An aspartate sits at the heart of this binding site, in a strand where a lysine lies two positions before it and a glutamate four positions after. Arginines and a glutamine wait on neighboring strands, so a binder here meets charge, polarity and small greasy patches together. The target is a DUF2796 domain-containing protein from Methylibium, and the binder is a 72-residue minibinder. Both the structures and the effects on binding described below are computed; nothing here has been measured in an experiment.

The target sequence: MMTKRSVRRTAGVCLALGTALAHAHGTAHQHGVAKLDVAVESNRVTFELDTPLDNLIGIERAPRNDAERKRADAAVATLRDAAKLFGFDPAAQCRQQDVELTAPVLGLGAAAAPSEQGEHADLEGRFVFACADTARASQVDIGLFKAFPKLQQLDVQVAGPHGQSRQTLKRPANKLTLAK
The starting binder: MELVQQYTDDEGYRYRLYHDAATDTYRLDVFAPGSDDDEPELVLRVQGRPGIGIPMTFLRLIRRAEAELAAQ

A model of the two together, with the target as the first chain:
Amino acid sequence: MMTKRSVRRTAGVCLALGTALAHAHGTAHQHGVAKLDVAVESNRVTFELDTPLDNLIGIERAPRNDAERKRADAAVATLRDAAKLFGFDPAAQCRQQDVELTAPVLGLGAAAAPSEQGEHADLEGRFVFACADTARASQVDIGLFKAFPKLQQLDVQVAGPHGQSRQTLKRPANKLTLAK
Amino acid sequence: MELVQQYTDDEGYRYRLYHDAATDTYRLDVFAPGSDDDEPELVLRVQGRPGIGIPMTFLRLIRRAEAELAAQ
């Protein structure tokens, strides 16, 4: 006498063990580490930086004194001069087009939603470069480590017409590959 | 909706970005490692507004999906 059993729910249990290792890639906020996303299009390269404020100014709160405010102001000025942070091959004819900075504890950019206010002491930056031909820019000179001594690592994603990649840059690396 | 980008990470998670051109909306579907290509196991779905182009929209949604997966 053979009894057929309906097999249900077995696939979900096996996948749980594998996904535990995958969750390590969605890392939490880490000192010395920033995220950099790079989108390459025919005539435009966009960088989006997401970093704890500690990496830039040594604190993770609003400045409380003049020394801290001066460090914050200097960091912001450095970020707004994006051409010194992202250097392209001259053949690509890239120029800085736009810089947008968001850091609620510094009073930069749009205010955080009320439900999110005070939850993060991060800076987000968007840096737009207009280029005549991004195919001429296979790599970018990165000035972030030189500009920000506390920054130790960039977790980079690059997306462009030829695919997507991830790279980890560790201090003192100064080259990011855009295309292989 | 139309599939406009896809990516498989080092751990085998597959990311598929869909775009509805009529509404200019984006959806990212994330599929479990090792699932069947024909019947992939959806483990996460996120939606997002257009970024400054499709490549940046894809990267931003991948970052959000990774953060949500890590929180589970």

The aspartate is D37. In the starting design, the binder's helix 1 crosses it: R63 forms a salt bridge with D37, while M56 and L59 rest against it. Nearby, the binder's R60 pairs with the target's E48, and its E66 with the target's R166.

Take E41K and F58M. Binder E41, in strand 4, has no steady target contact; F58, in helix 1, lies against the target's Q164. What is the likely consequence for target engagement? Probably stronger engagement, so both substitutions join the working design. K41 still touches nothing steadily and M58 only grazes Q164. The pose shifts, and binder D9 gains a salt bridge with R166, but the contacts don't settle which change matters.

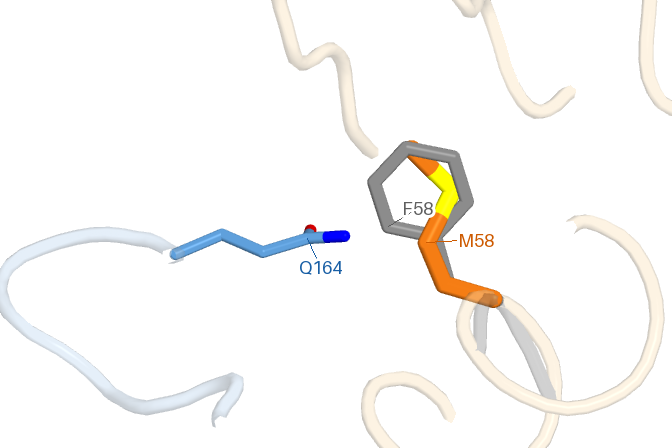
F58M beside the target's Q164, with the old side chain in gray, the new one in orange and the target in blue. In every panel, a dashed line is a polar contact in that particular model; a bond that most other predictions lack is treated as absent in the text.

Now assume Y7F, R60E, E66R and A70P are introduced together. Y7, in strand 1, rests on Q164; in helix 1, R60 pairs with E48, E66 pairs with R166, and A70 sits against T27. Is binding predicted to drop? Yes, and by a lot, so the working design stays as it was. F7 keeps its place on Q164, but E60 and P70 have no steady contact, and R66 now lies against R166. A likely reason is charge: one salt bridge is gone and another has become a pairing of like charges.

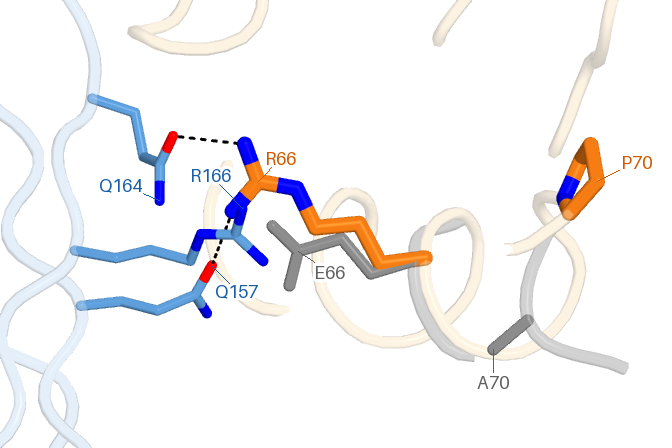
E66R and A70P near the target's Q157, Q164 and R166, with the old binder laid onto the new pose.

Would you expect L59F plus R63Y to loosen the binder's hold? In helix 1, L59 touches D37, V38, Q157, A159 and Q164. R63 bridges to D37, hydrogen-bonds to the backbone of D155, and lies along K35 and Q157. Yes, the hold is predicted to loosen greatly, and neither substitution is kept. The binder settles into a different pose, where F59 meets only G163 and Q164 and Y63 makes glancing contacts. Tyrosine has no positive charge to offer D37, which probably contributes, though the larger F59 may too.

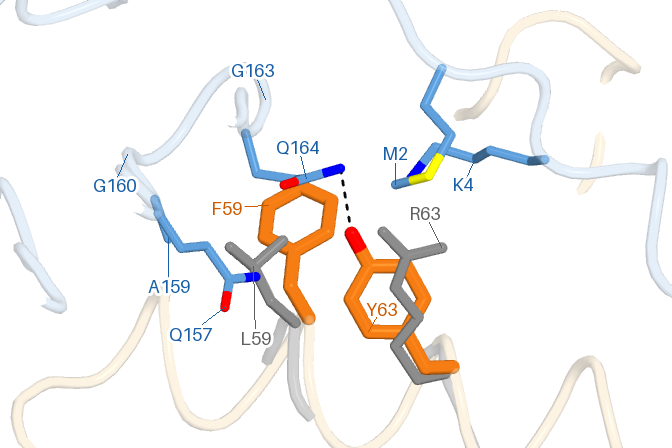
L59F and R63Y near the target's Q157, A159, G160, G163 and Q164, with the old binder laid onto the new pose.

Could Q5R and P55L boost the binder's affinity? Q5, in strand 1, just brushes Q164, while P55, at the start of helix 1, rests on A39, E41 and A159. Yes, they likely boost it, and both are carried forward. The R5 side chain now hydrogen-bonds to Q164 and to the backbone of G163, and L55 sits against A159 and G160. D9 loses its bridge to R166. The longer, polar reach of R5 is a plausible source of the gain, but the pair isn't separated.

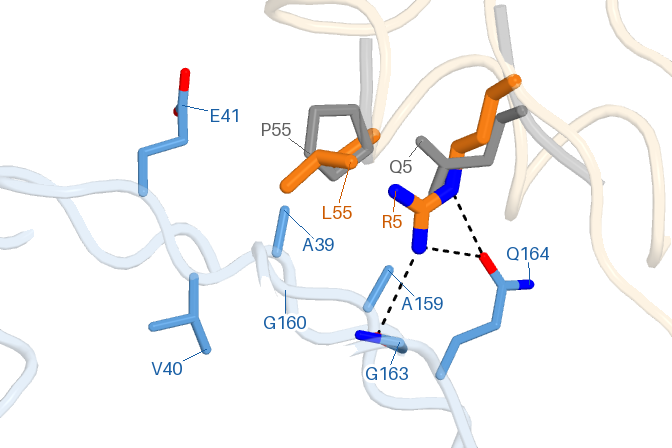
P55L and Q5R near the target's A39, E41, A159, G160, G163 and Q164.

Suppose someone swapped in R49A and M58F. R49, in a loop, has a salt bridge with the target's E124; M58 grazes Q164. Would that be an upgrade? No, the prediction is more of a wash, and the working design is unchanged. A49 touches nothing steadily, while F58 lies against Q164. Perhaps the added aromatic contact offsets the lost charge pair.

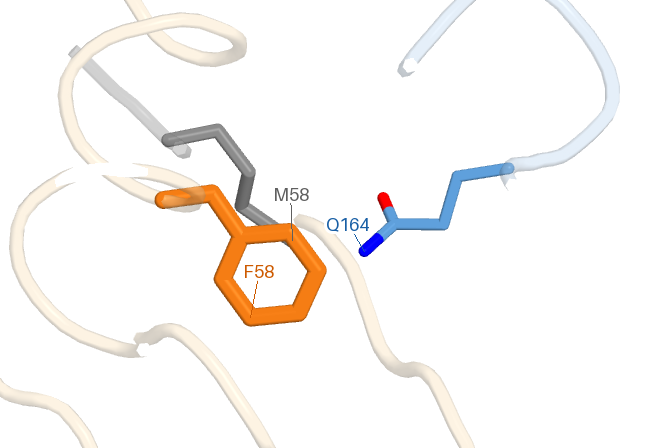
M58F beside the target's Q164.

In which direction would R49W with A70P shift affinity? R49 again starts paired with E124, and A70, near the end of helix 1, skims H23 and A24. Downward, by a wide predicted margin; the variant is dropped. Its modelled pose is too uncertain to read new contacts from. Losing the E124 bridge may not be the whole story, since the R49A variant also lost it and held level, albeit with M58F alongside.

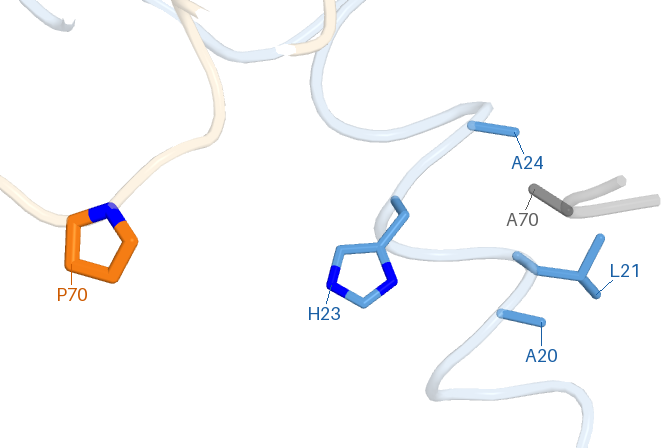
A70P near the target's A20, L21, H23 and A24, with the variant laid onto the earlier design's pose.

What would R5A and M58W do to target engagement? R5 hydrogen-bonds to Q164 and the backbone of G163, and M58 barely meets Q164. Engagement is probably much weaker, and the working design stands. W58 gains both a hydrogen bond and a broad contact with Q164, but A5 reaches nothing steadily. The small, nonpolar alanine can't replace arginine's polar contacts, which is a likely part of the loss.

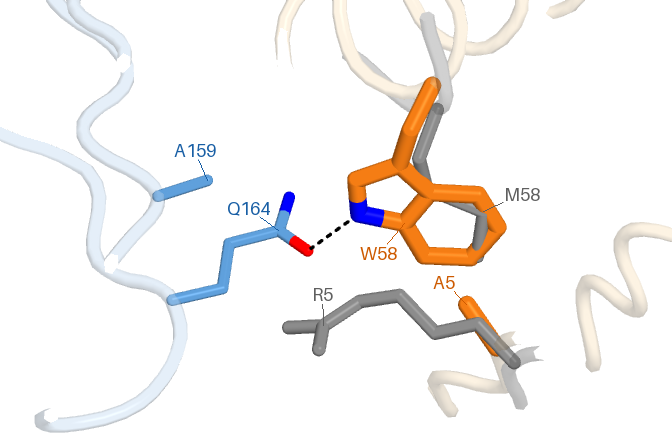
R5A and M58W near the target's A159 and Q164, with the old binder laid onto the new pose.

Assume L55S and A70P are introduced. L55 lies on A159 and G160, and A70 skims H23 and A24. Is binding predicted to drop? Yes, sharply, and the substitutions are not kept. S55 gains hydrogen bonds to E41 and the backbone of V40, and touches A39 and A159; P70 brushes R5 of the target. Meanwhile, the binder's own R5 loses its hydrogen bond to Q164. Serine is smaller and more polar than leucine, so it probably fills this greasy patch less well.

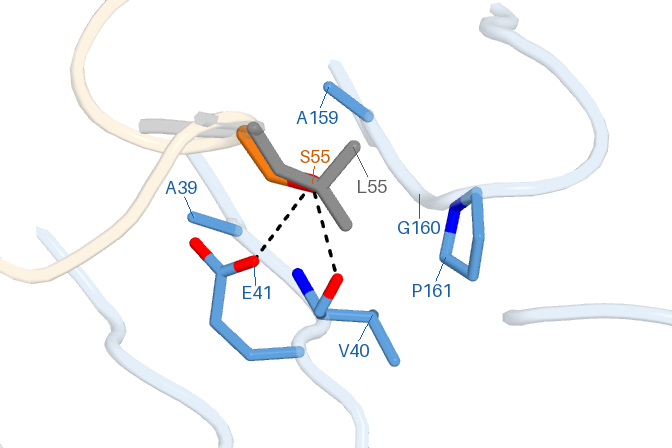
L55S near the target's A39, V40, E41, A159 and G160, with the old binder laid onto the new pose.

Would M56S and R63E loosen the hold? M56, in helix 1, covers D37, V38, A39, T46 and E48; R63 bridges to D37 and hydrogen-bonds to the backbone of D155. Yes, the predicted loosening is large, and the working design remains. No dependable pose emerges, so new contacts can't be described. The likeliest problem is charge, since E63 would bring a negative group toward D37.

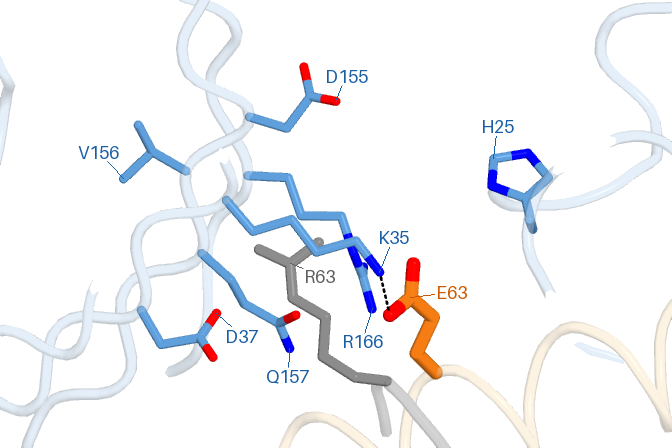
R63E near the target's K35, D37, D155, Q157 and R166.

Could D24N and I54V boost binding? D24 sits in strand 3 and I54 at the start of helix 1, and neither has a steady target contact. No, they likely reduce it greatly, and they are left out. N24 and V54 touch nothing steadily either. The pose shifts and R5 loses its hydrogen bond to Q164, but the contacts don't explain so large a drop.

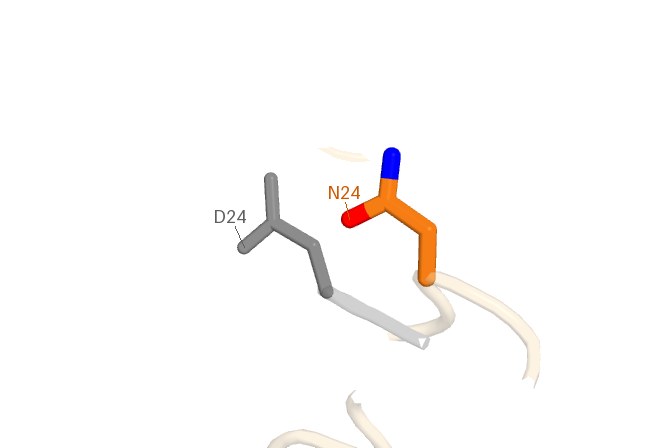
D24N in the binder's strand 3, with no target residue close enough to be drawn.

Suppose someone swapped in I52H and E66A. I52, in a loop, rests on R126, and E66 forms its salt bridge with R166. An upgrade? No, a steep predicted downgrade, and the working design carries on. The pose can't be trusted for contacts. Alanine has no charge to pair with R166, which may account for part of the loss.

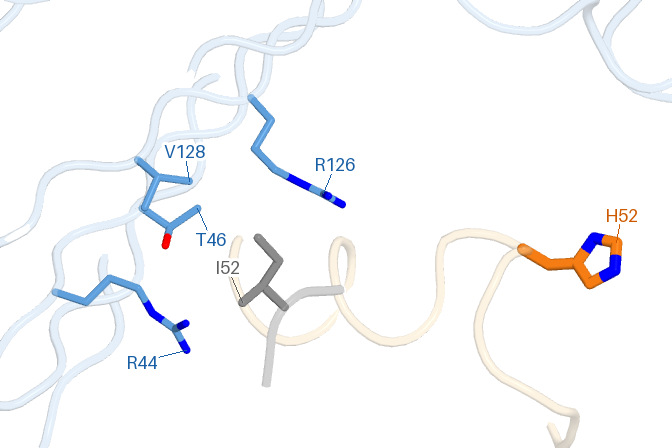
I52H near the target's R44, T46, R126 and V128, with the variant laid onto the earlier design's pose.

Which way would M56T and R63Q move affinity? M56 covers the stretch from D37 to A39 plus T46 and E48, and R63 holds D37 by its charge. Downward, and far, by prediction; neither is adopted. Again there is no reliable pose. Glutamine is polar but neutral, so it can't form a salt bridge with D37, though the shorter T56 may share the blame.

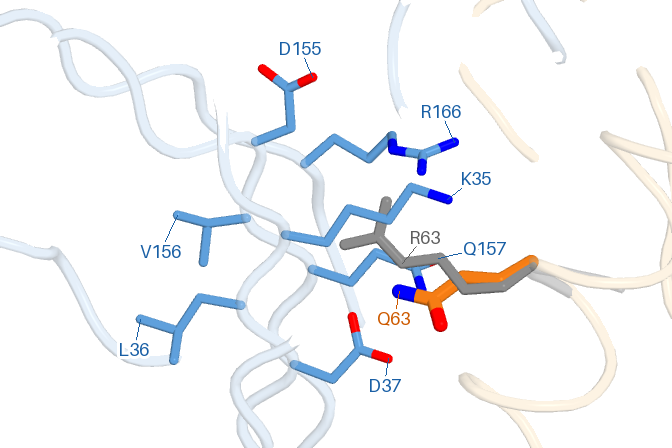
R63Q near the target's K35, D37, D155, Q157 and R166, with the variant laid onto the earlier design's pose.

What follows for engagement from R5Y, I52L, M58L and R63Q together? R5 hydrogen-bonds to Q164 and the G163 backbone, I52 rests on R126, M58 grazes Q164, and R63 bridges to D37. Engagement is probably much weaker, so the working design is retained. Y5 hydrogen-bonds to the backbones of G160 and G163, L52 only brushes E48, and L58 touches nothing steadily. Q63 still hydrogen-bonds to K35 and D37. Swapping a charge pair for neutral hydrogen bonds probably costs something, but four changes are mixed here.

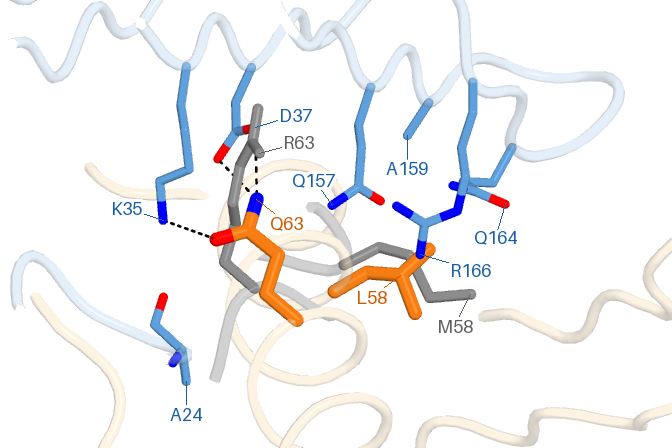
R63Q and M58L near the target's K35, D37, Q157, Q164 and R166.

Assume M56V and R60F are introduced. M56 spans D37, V38, A39, T46 and E48, while R60 pairs with E48 close to R126. Is binding predicted to drop? Yes, substantially, and the variant goes no further. Its pose is too uncertain to show contacts. Phenylalanine can't supply the positive charge that E48 meets in R60, a probable contributor.

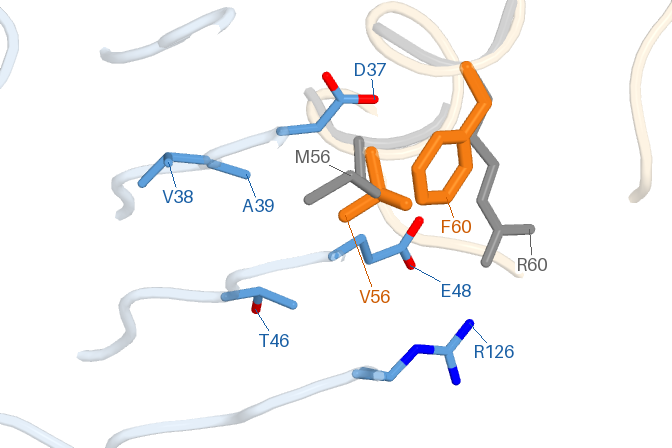
M56V and R60F near the target's D37, A39, T46, E48 and R126, with the variant laid onto the earlier design's pose.

Would you expect H19R, G34D, D38G and R45D to loosen the binder's hold? H19 is in strand 2, G34 and D38 are in loops, and R45 is in strand 4; none has a steady target contact. No, the set is predicted to tighten it, and all four substitutions enter the working design. The new residues don't touch the target steadily either. The pose shifts: the G51 backbone hydrogen-bonds to R126, and L59 regains Q164. How these distant changes cause that isn't clear from the contacts.

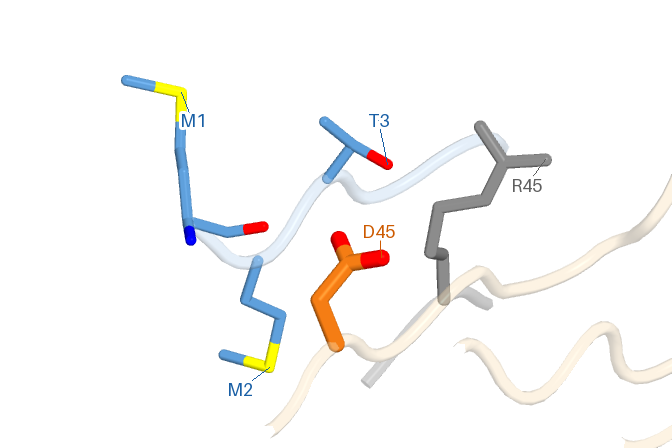
R45D near the target's M1, M2 and T3, with the old binder laid onto the new pose.

Could E39F and R60H boost the binder's affinity? E39, in a loop, brushes V7 of the target, and R60 pairs with E48. No, they likely reduce it, and greatly; the working design is kept. Neither F39 nor H60 has a steady contact, and G51 loses its hydrogen bond to R126. Histidine is usually neutral near physiological pH, so the loss of the charge pair with E48 is a reasonable suspect.

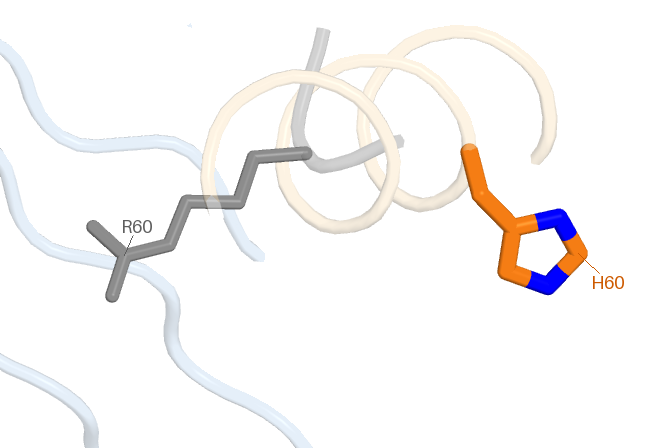
R60H in the binder's helix 1, with the old binder laid onto the new pose and no target residue close enough to be drawn.

The best design overall is therefore the one that took up H19R, G34D, D38G and R45D, on top of E41K, F58M, Q5R and P55L. It is predicted to bind far better than the start, with a confidently modelled interface.

The final design: MELVRQYTDDEGYRYRLYRDAATDTYRLDVFAPDSDDGEPKLVLDVQGRPGIGILMTMLRLIRRAEAELAAQ

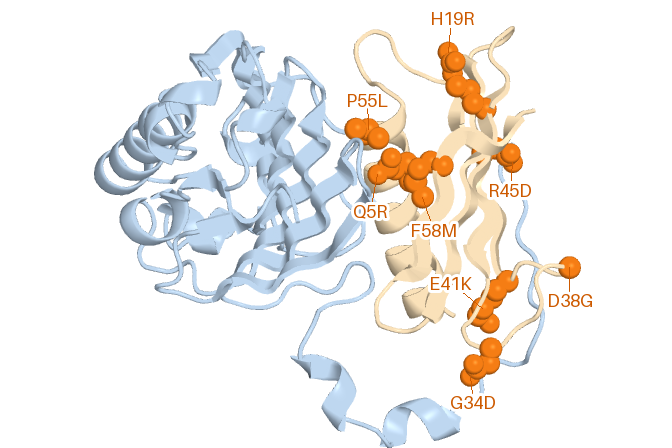
The whole complex, with the target in pale blue, the binder in pale orange and the side chains that differ from the start as orange spheres.

What does this target want from a binder? The predictions favor a helix whose charges answer the target's own. Position 63 wants arginine for D37: tyrosine, glutamate and glutamine all accompany large predicted losses. Position 60 wants arginine for E48, with glutamate, phenylalanine and histidine all faring badly. Position 66 wants an acid for R166; arginine and alanine both appear in much weaker variants.

Between those charges, the helix needs greasy side chains of the right size: leucine at 55 against A159 and G160, methionine at 56 over D37, A39 and T46, and leucine at 59 along D37, V38 and A159. At position 5, arginine suits the polar edge at G163 and Q164 better than alanine or tyrosine seems to. Position 58 looks more forgiving, since methionine and phenylalanine come out similarly in one paired test.

The things to avoid are reversed or missing charges at 60, 63 and 66, small or polar stand-ins at 55 and 56, and proline at 70, which appears only in much weaker variants. Nearly all these substitutions were tested in company, so each lesson is a strong hint, not an isolated effect. Residues far from the target deserve care too: their changes coincide with both a predicted gain and a large predicted loss, and the contacts explain neither.